Glutathione peroxidase from Rheinheimera and an antibody Fv: substitutions at the binding interface

The target is glutathione peroxidase from Rheinheimera, possibly one domain of it: MNDTVKNDTARPELPDRLSVNPRSKHYVAAIFEHDIGIKLNGKERFDVEEYCISEGWVKVAAAKALDRRGQPLLMTLKGTVEAFYR
The binder is an antibody Fv, a VH and a VL, and it started as: VH: QVQLVQSGAEVKKPGASVKVSCKASGYTFTKHVMHWVRQAPGQGLEWMGYIDPENGETEYNQKFKDRVTMTRDTSTSTVYMELSSLRSEDTAVYYCARADKDPLIIRYWGQGTLVTVSS VL: DVVMTQSPLSLPVTLGQPASISCRSSQSLLLIGVGQQLHWFQQRPGQSPRRLIYKASNRSSGVPDRFSGSGSGTDFTLKISRVEAEDVGVYYCSQGKRTPVTFGGGTKVEIK

Structure prediction before any mutation:
Amino acid sequence: MNDTVKNDTARPELPDRLSVNPRSKHYVAAIFEHDIGIKLNGKERFDVEEYCISEGWVKVAAAKALDRRGQPLLMTLKGTVEAFYR
Amino acid sequence: QVQLVQSGAEVKKPGASVKVSCKASGYTFTKHVMHWVRQAPGQGLEWMGYIDPENGETEYNQKFKDRVTMTRDTSTSTVYMELSSLRSEDTAVYYCARADKDPLIIRYWGQGTLVTVSS
Amino acid sequence: DVVMTQSPLSLPVTLGQPASISCRSSQSLLLIGVGQQLHWFQQRPGQSPRRLIYKASNRSSGVPDRFSGSGSGTDFTLKISRVEAEDVGVYYCSQGKRTPVTFGGGTKVEIK
């Protein structure tokens, strides 16, 4: 665990990994109260369902594929990931 | 001053095709995705697809993918939607609608084009 | 496809009174960075739709402050604090998280 900074008085630190899925351990409800942006390889994306900065990927819905529960399958796009507050 | 001005009403017979135009002004044409949405008389809104005018890439609602073609002409800032093999249930008002910077957030709508399909 | 369910389908209201319209989606509309992908449109009689609210709670430019949106995840509400005669029309919610873009069935607001 390489958490070297804790900010108690401001917006939460953006985590290394974040998911919109409330069943994921990477879901952090408090962060979605803030306006953030995501870039992949320097280009802003508007379709991100999960990201990981250290591993260098985002997950987006695959166009026509569904999982066994009927939800869109996610595909992984690799690259340099930036997350930032607006 | 974003304006989307569509071509006029059309009357068609079953089996024909229709091509509706949407001329855009008041913004940089290639920077915003254009959607097409239709509304049958007395009914709700139905998404048909979109085109990215920068590169011409499209995504169509699966319901229409074999019958719809969307194109654009950047020199005239105009998008087109063509629907082929028309049926009476295709009678509707057809809207072009421009997205915000986020491509799936629709903001501005054209005036609509009534297409009537009758024998 | 994401199914959008509005209620009520018809909403007769008295001028000056509040109105509330519910929209429920079959799956969460949250995306990272862009927020809740739920949008509200108004269609006055004989007119094209006009956007009122985007991303659940943001009013579009030129929309009166009597309109407000709230909700998150799958449950969303549009409120009109004091209904005026010009508010007559059909209101649609829409999701922008996944294609196909889908709309609720509409709520017809009328003055009684």
């Amino acid at each position: 665990m390489n958490d070297t900074v804790k900010n108690d008085t401001a917006r939460p630190e953006l985590p290394d990994r974040l998911s919109v899925n409330p069943r994921s351990k990477h879901y952090v409800a408090a962060i979605f109260e803030h306006d953030i942006g995501i870039k992949l390889n320097g280009k802003e994306r508007f379709d991100v369902e999960e990201y990981c900065i250290s591993e260098g990927w985002v997950k987006v819905a695959a166009a026509k594929a569904l999982d066994r529960r009927g939800q869109p399958l996610l595909m992984t796009l690799k690259g340099t990931v930036e997350a930032f507050y607006r | 001053q974003v304006q989307l001005v569509q071509s006029g009403a059309e009357v068609k017979k079953p089996g024909a095709s229709v091509k509706v135009s949407c001329k855009a002004s008041g913004y940089t044409f290639t920077k915003h995705v254009m959607h097409w949405v239709r509304q049958a008389p007395g009914q709700g809104l139905e998404w048909m697809g979109y085109i990215d005018p920068e590169n011409g890439e499209t995504e169509y609602n699966q319901k229409f993918k074999d019958r719809v073609t969307m194109t654009r002409d950047t020199s005239t800032s105009t998008v087109y939607m063509e629907l082929s093999s028309l049926r009476s249930e295709d009678t509707a008002v057809y809207y072009c609608a421009r997205a915000d910077k986020d491509p799936l957030i629709i903001r501005y709508w054209g005036q609509g084009t009534l297409v009537t399909v009758s024998s | 496809d994401v199914v959008m369910t509005q209620s009520p389908l018809s909403l007769p209201v008295t001028l000056g009174q509040p109105a509330s319209i519910s929209c429920r989606s079959s799956q969460s509309l949250l995306l990272i960075g862009v927020g809740q992908q739920l949008h509200w449109f108004q269609q006055r009689p004989g007119q094209s739709p006009r956007r009122l609210i985007y991303k659940a709670s943001n009013r579009s430019s030129g929309v009166p402050d009597r309109f407000s949106g709230s909700g998150s995840g799958t449950d969303f509400t549009l409120k009109i604090s004091r209904v005026e005669a010009e508010d007559v029309g059909v209101y649609y919610c829409s999701q922008g998280k996944r294609t196909p873009v889908t709309f609720g069935g509409g709520t017809k607001v009328e003055i009684k």

Numbering runs sequentially along each chain shown. The target site combines a greasy patch (L18, V20, F32, I36, I38, V48 and Y51) with a charged rim that includes D35, D47, E49, E50, K64 and R86, and F46 lies exposed in a loop. In the starting model, VL CDR-L1 covered most of this surface. I32 sat among the greasy residues and its backbone hydrogen-bonded with that of target V48, while L30 and L31 lay to either side. VH CDR-H3 reached F46 through D102 and P103, and in VL CDR-L3 both K97 and R98 formed salt bridges with target E49. All structures, gains, losses and ties described here are computed estimates, not measurements.

The first candidate carried L30F in VL CDR-L1. L30 had rested against target V20 and F32, a small hydrophobic contact at the edge of the patch. The candidate scored below the reference in silico, so the starting design stayed in place. The model could not settle the new phenylalanine in a reliable position; its larger ring may not fit where leucine did.

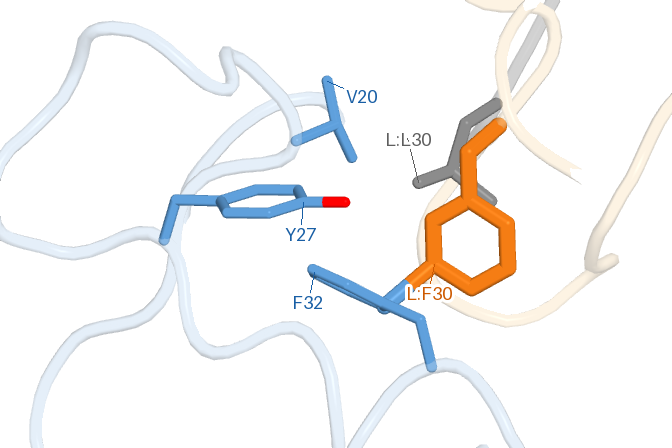
VL L30F in close-up near target V20, Y27 and F32, with the old side chain gray, the new one orange and the target's residues blue. In every panel, a dashed line is a polar contact in that particular model; some don't hold up in repeat predictions, and the text doesn't count them.

The next candidate paired D102W in VH CDR-H3 with V34G in VL CDR-L1. Both original residues had touched target F46. By the model, this pair was far more likely to bind, and it became the new reference. W102 still lay against F46, whereas G34 made no steady contact and VH K65 no longer sat near the like-charged target K64. An aromatic ring suits F46 better than an acid does, which may account for part of the gain, but the two substitutions were not separated.

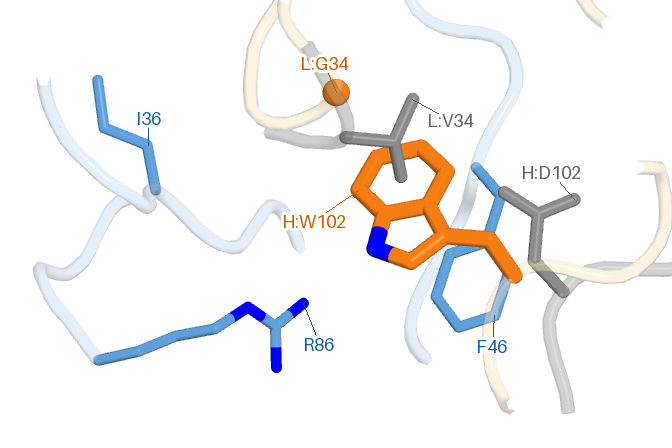
VH D102W and VL V34G in close-up, with target I36, F46 and R86.

Two neighbors in VL CDR-L1 then changed together: L31Q and I32L. L31 had leaned on target D47, and I32 filled the greasy patch while its backbone paired with that of V48. This candidate fell far below the reference in the predictions and was dropped. Q31 still met D47, L32 kept most of the old contacts and the backbone pairing, and the backbone of G33 gained a hydrogen bond to target R86. Those contacts do not explain so large a loss, and the pair leaves open which substitution caused it.

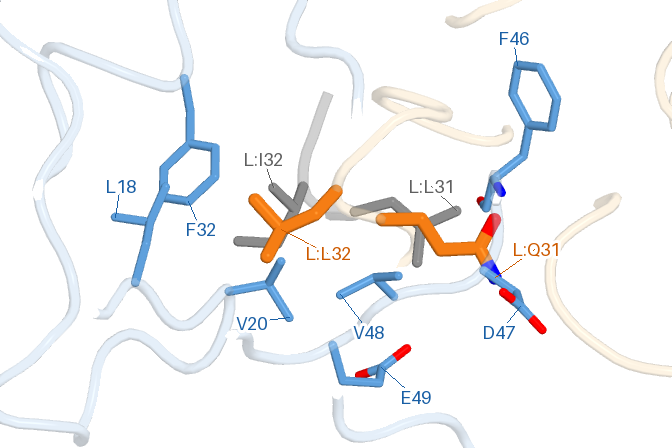
VL I32L and L31Q in close-up, with target L18, V20, F32, F46, D47, V48 and E49.

I32L returned in another candidate, this time with G33D beside it. G33 had only grazed target I36. The model rated this one level with the reference, which was kept. L32 again held the patch, and D33 formed a salt bridge with target R86 and a hydrogen bond to the backbone of I38, though it also sat near the like-charged E44. That attraction and repulsion may roughly offset each other. Since I32L was tolerated here, L31Q becomes the likelier culprit in the previous pair, though G33D could have masked a cost.

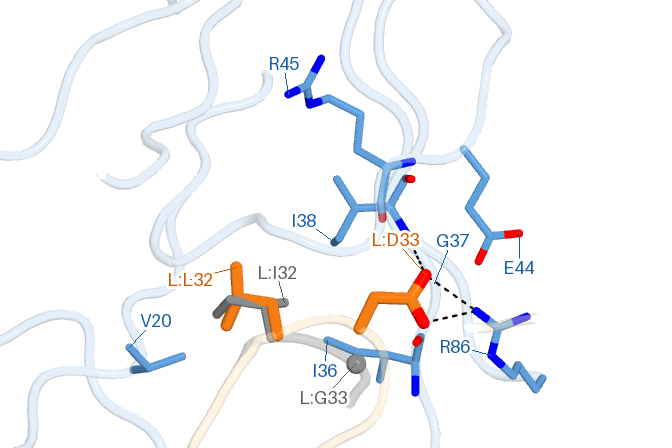
VL I32L and G33D in close-up, with target V20, I36, G37, I38, E44, R45 and R86.

I32E put a negative charge at the center of VL CDR-L1, replacing the isoleucine that touched L18, V20, F32, I38 and V48, among other target residues. The candidate was expected to be a weaker binder, and the reference stood. The whole pose shifted, leaving E32 near target E13, another acid. A charged side chain is poorly suited to a greasy pocket, which probably explains the loss of the original arrangement.

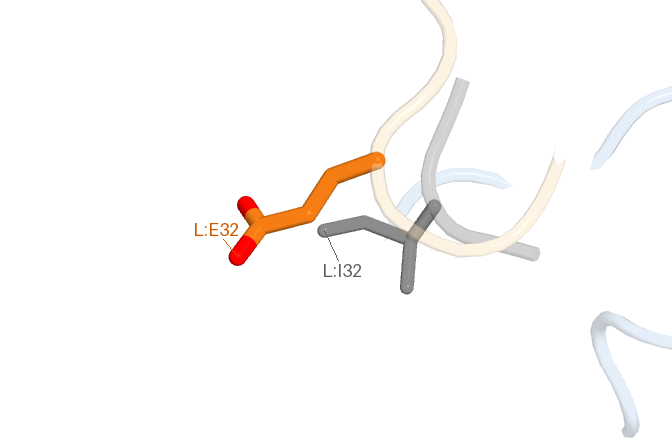
VL I32E, with the old binder laid onto the new pose; no target residue is close enough to be drawn.

In VH CDR-H3, K101Y replaced a lysine that had formed a salt bridge with target E44 while sitting near the like-charged R86. The outcome was a tie in silico, so K101 remained. Y101 made a hydrogen bond to E44 and lay against E44, F46 and R86. Contact with the aromatic F46 may have made up for the lost salt bridge.

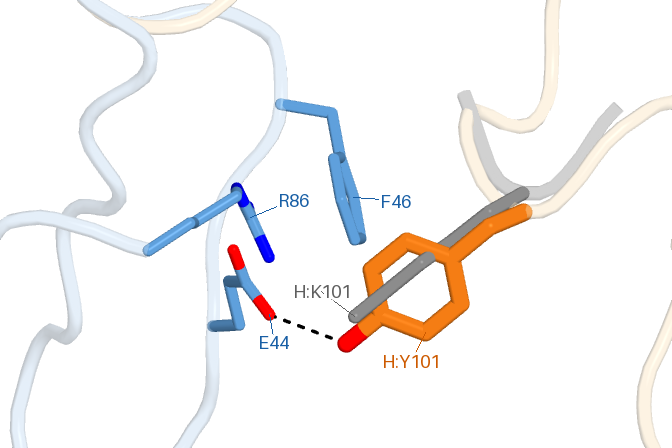
VH K101Y in close-up, with target E44, F46 and R86.

Position 33 of VL was revisited with G33Y, which put a large aromatic side chain where glycine had barely met target I36. The candidate underperformed the reference in silico and was set aside. Y33 did reach F46 and R86, so added contact alone was not enough. Its bulk may strain a tight part of the loop, although the contacts do not show this.

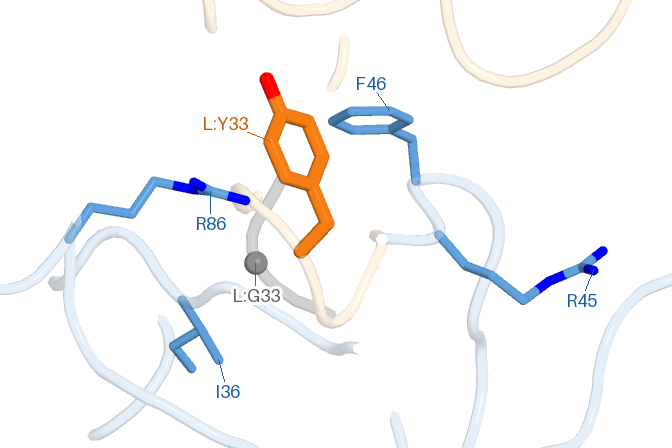
VL G33Y in close-up, with target I36, R45, F46 and R86.

I32T tested a smaller, more polar side chain at the center of VL CDR-L1, again in place of the isoleucine that filled the greasy patch. By the model, it was less likely to bind, and I32 was retained. T32 kept the backbone pairing with V48 and its side chain added a hydrogen bond to the V48 backbone, but contact with target I38 and Y51 was gone. VH W102 also came to touch R86. The lost greasy contact probably outweighed the new polar one.

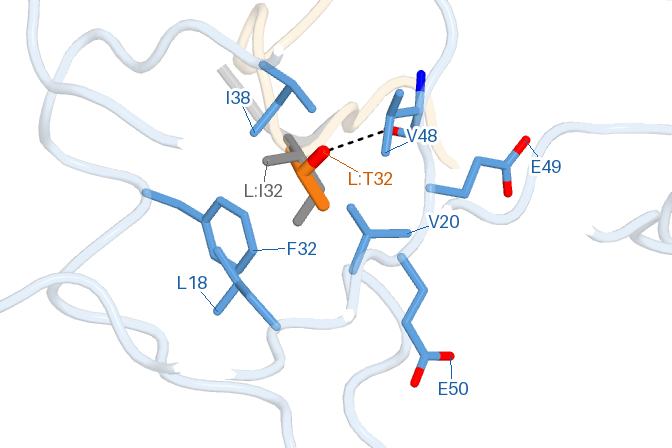
VL I32T in close-up, with target L18, V20, F32, I38, V48, E49 and E50.

D100E in VH CDR-H3 lengthened an acidic side chain that had no steady contact with the target. The candidate was predicted to be a stronger binder than the reference and took its place. E100 made no steady contact either. Elsewhere, the backbone of VL G33 gained a hydrogen bond to target R86, and VL I32 lost its touch on S19. The contacts do not reveal how the substitution helped.

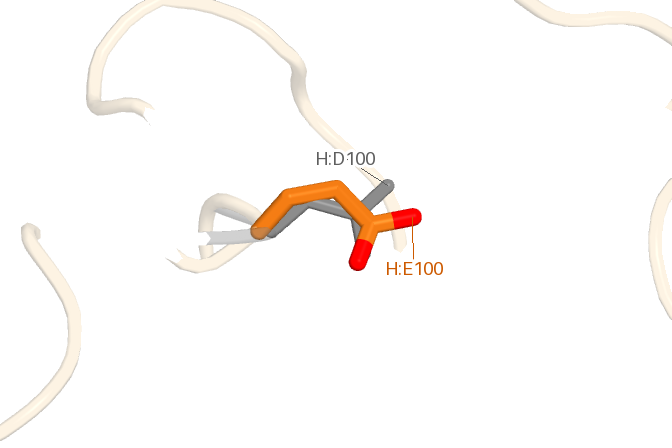
VH D100E, with the old binder laid onto the new pose; no target residue is close enough to be drawn.

I105T, also in VH CDR-H3, exchanged a greasy residue for a polar one at another position without steady target contact. It outperformed the reference in silico and was carried forward. T105 stayed clear of the target, while VH K101 now lay against F46. Any benefit was therefore indirect, and its cause remains uncertain.

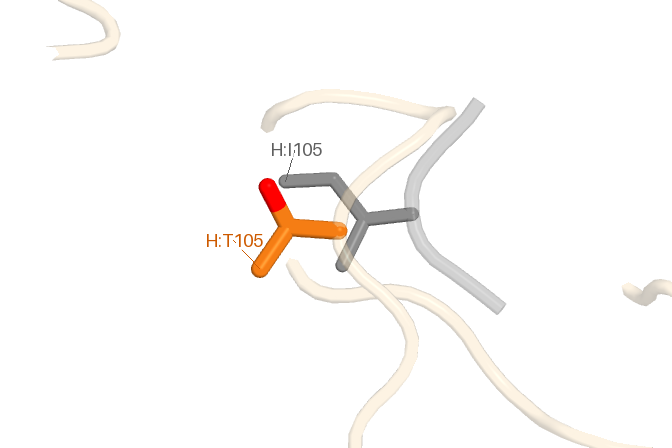
VH I105T in close-up; no target residue is close enough to be drawn.

I32V trimmed the central VL side chain only slightly. In the current reference, I32 touched target L18, V20, F32, I38, V48, E50 and Y51. The candidate scored far below that reference, which was kept. V32 preserved the backbone pairing with V48 but no longer met L18, F32 or E50. Being shorter, valine probably fills the patch less completely.

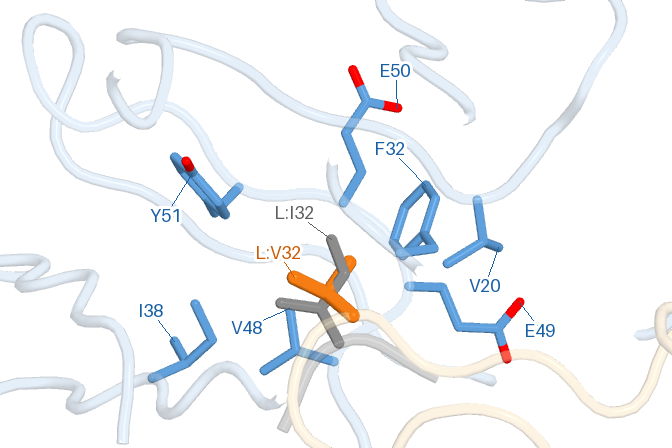
VL I32V in close-up, with target V20, F32, I38, V48, E49, E50 and Y51.

Another candidate joined L31D in VL CDR-L1 to K97S in CDR-L3. L31 had rested on target D47 and E49, and K97 had come only marginally close to E49. The pair was expected to be a much weaker binder, and neither substitution was adopted. The model placed neither new side chain with confidence. Adding an acid and removing a base near an acidic rim is probably unfavorable, but the two effects cannot be told apart.

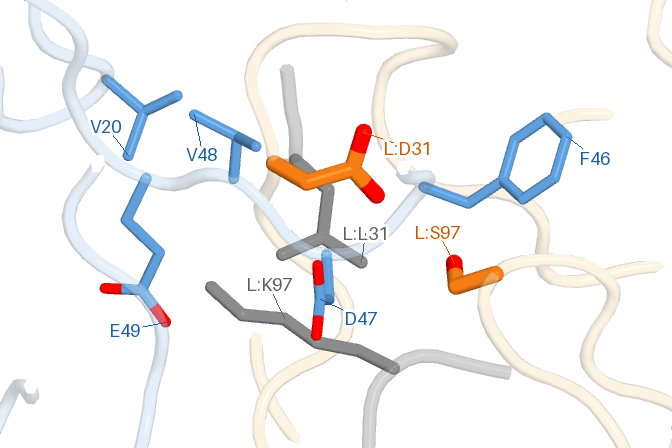
VL L31D and K97S in close-up, with target V20, F46, D47, V48 and E49.

G34I put a bulky side chain back at VL position 34, where the glycine backbone now paired with that of target F46. The prediction was far worse than for the reference, so G34 stayed. I34 touched F46 but lost the backbone pairing. VH K101 also left F46, and VL K55 lost its salt bridge with D35, while K97 gained one with E49. Isoleucine's bulk may have prevented the close backbone approach that glycine allows.

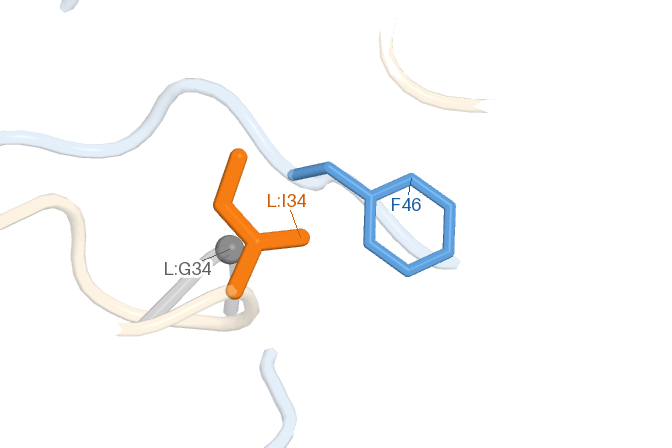
VL G34I in close-up, with target F46.

I32W tried the largest side chain at VL position 32, in place of the isoleucine buried against the greasy patch. In silico, it fell far short of the reference and was not kept. The model gave W32 no dependable position. Tryptophan is probably too large for a space that isoleucine fills.

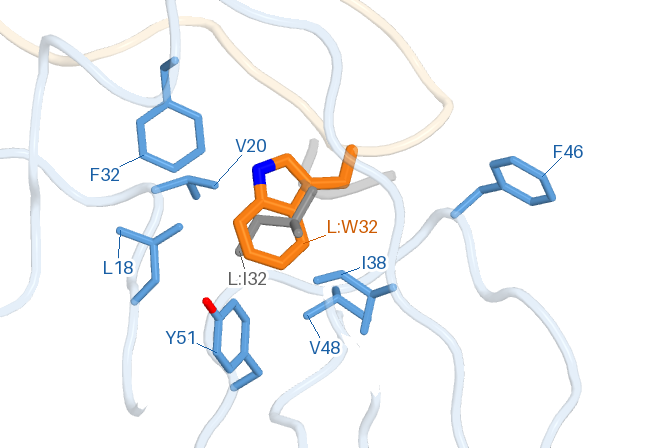
VL I32W in close-up, with target L18, V20, F32, I38, F46, V48 and Y51.

L31E gave a direct test of an acid at VL position 31, where leucine lay against target D47 and E49. The model judged it far less likely to bind, and L31 was kept. E31 still touched D47 but sat near the like-charged E49. K97 gained a salt bridge with E49, while contacts by K101 and W102 and the salt bridge between K55 and D35 disappeared. Charge repulsion is the likely reason.

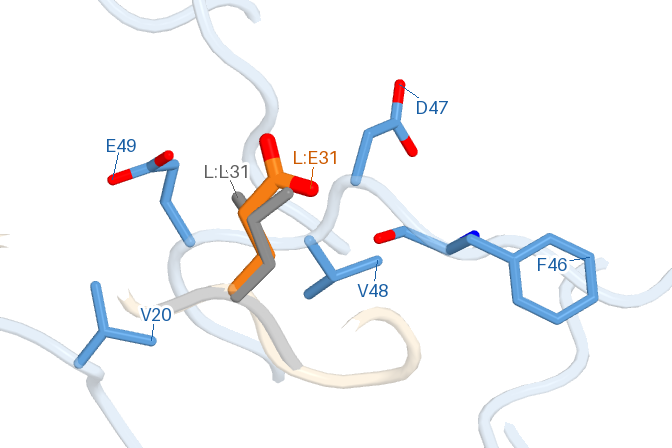
VL L31E in close-up, with target V20, F46, D47, V48 and E49.

T99I in VL CDR-L3 replaced a polar residue that had no steady contact with the target. The candidate was rated on par with the reference, which remained unchanged. I99 made no steady contact either, consistent with a position that has little direct role.

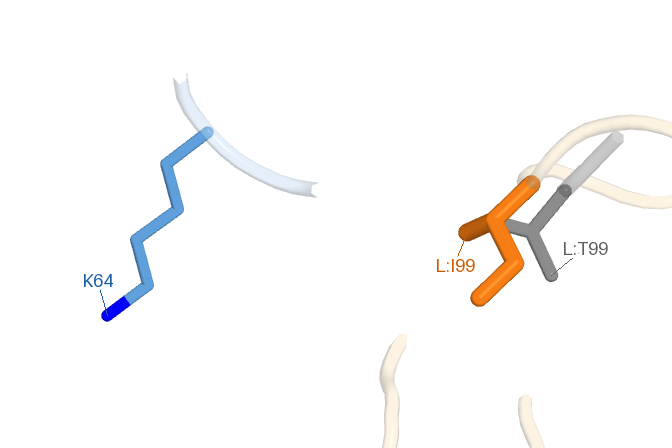
VL T99I in close-up, with target K64.

The overall best was thus the design carrying D102W, D100E and I105T in VH and V34G in VL, predicted to bind far better than the start: VH: QVQLVQSGAEVKKPGASVKVSCKASGYTFTKHVMHWVRQAPGQGLEWMGYIDPENGETEYNQKFKDRVTMTRDTSTSTVYMELSSLRSEDTAVYYCARAEKWPLTIRYWGQGTLVTVSS VL: DVVMTQSPLSLPVTLGQPASISCRSSQSLLLIGGGQQLHWFQQRPGQSPRRLIYKASNRSSGVPDRFSGSGSGTDFTLKISRVEAEDVGVYYCSQGKRTPVTFGGGTKVEIK

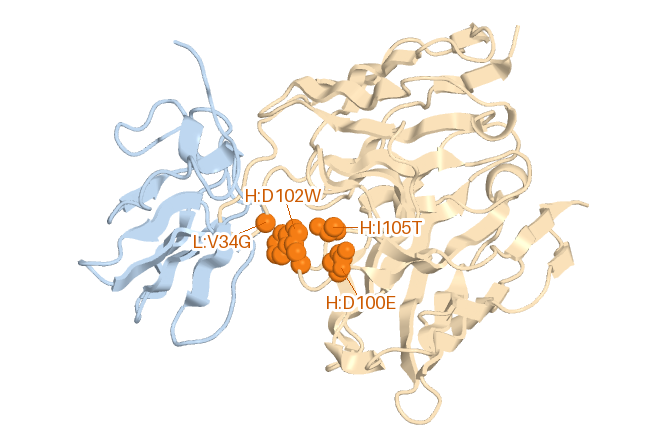
The whole final complex, with the target pale blue, the binder pale orange and the side chains that differ from the start shown as orange spheres.

The predictions favor a binder that centers VL CDR-L1 on the greasy patch. Position 32 wants a hydrophobic side chain of isoleucine's size: valine, threonine, glutamate and tryptophan all scored lower, and leucine held level only alongside G33D. Position 31 favors leucine. Glutamate was strongly disfavored on its own, and aspartate and glutamine failed in pairs, so acids facing D47 and E49 are best avoided. At position 30, leucine was preferred to phenylalanine.

Position 34 favors glycine over isoleucine, probably because it lets the backbones meet at F46; its advantage over valine was never isolated. At position 33, tyrosine was unfavorable, while aspartate was tolerated together with I32L. In VH, an aromatic residue at 102 appears to suit F46 and D47, though its gain was shared with V34G. Position 101 accepted lysine or tyrosine.

Basic residues suit the acidic rim: in the final model, VL R98 pairs with E49 and K55 with D35, while the acidic VH E59 pairs with K64. None of these three was tested by substitution. Finally, D100E and I105T improved the predictions without steady contacts of their own, so CDR-H3 residues that do not touch the target still deserve attention.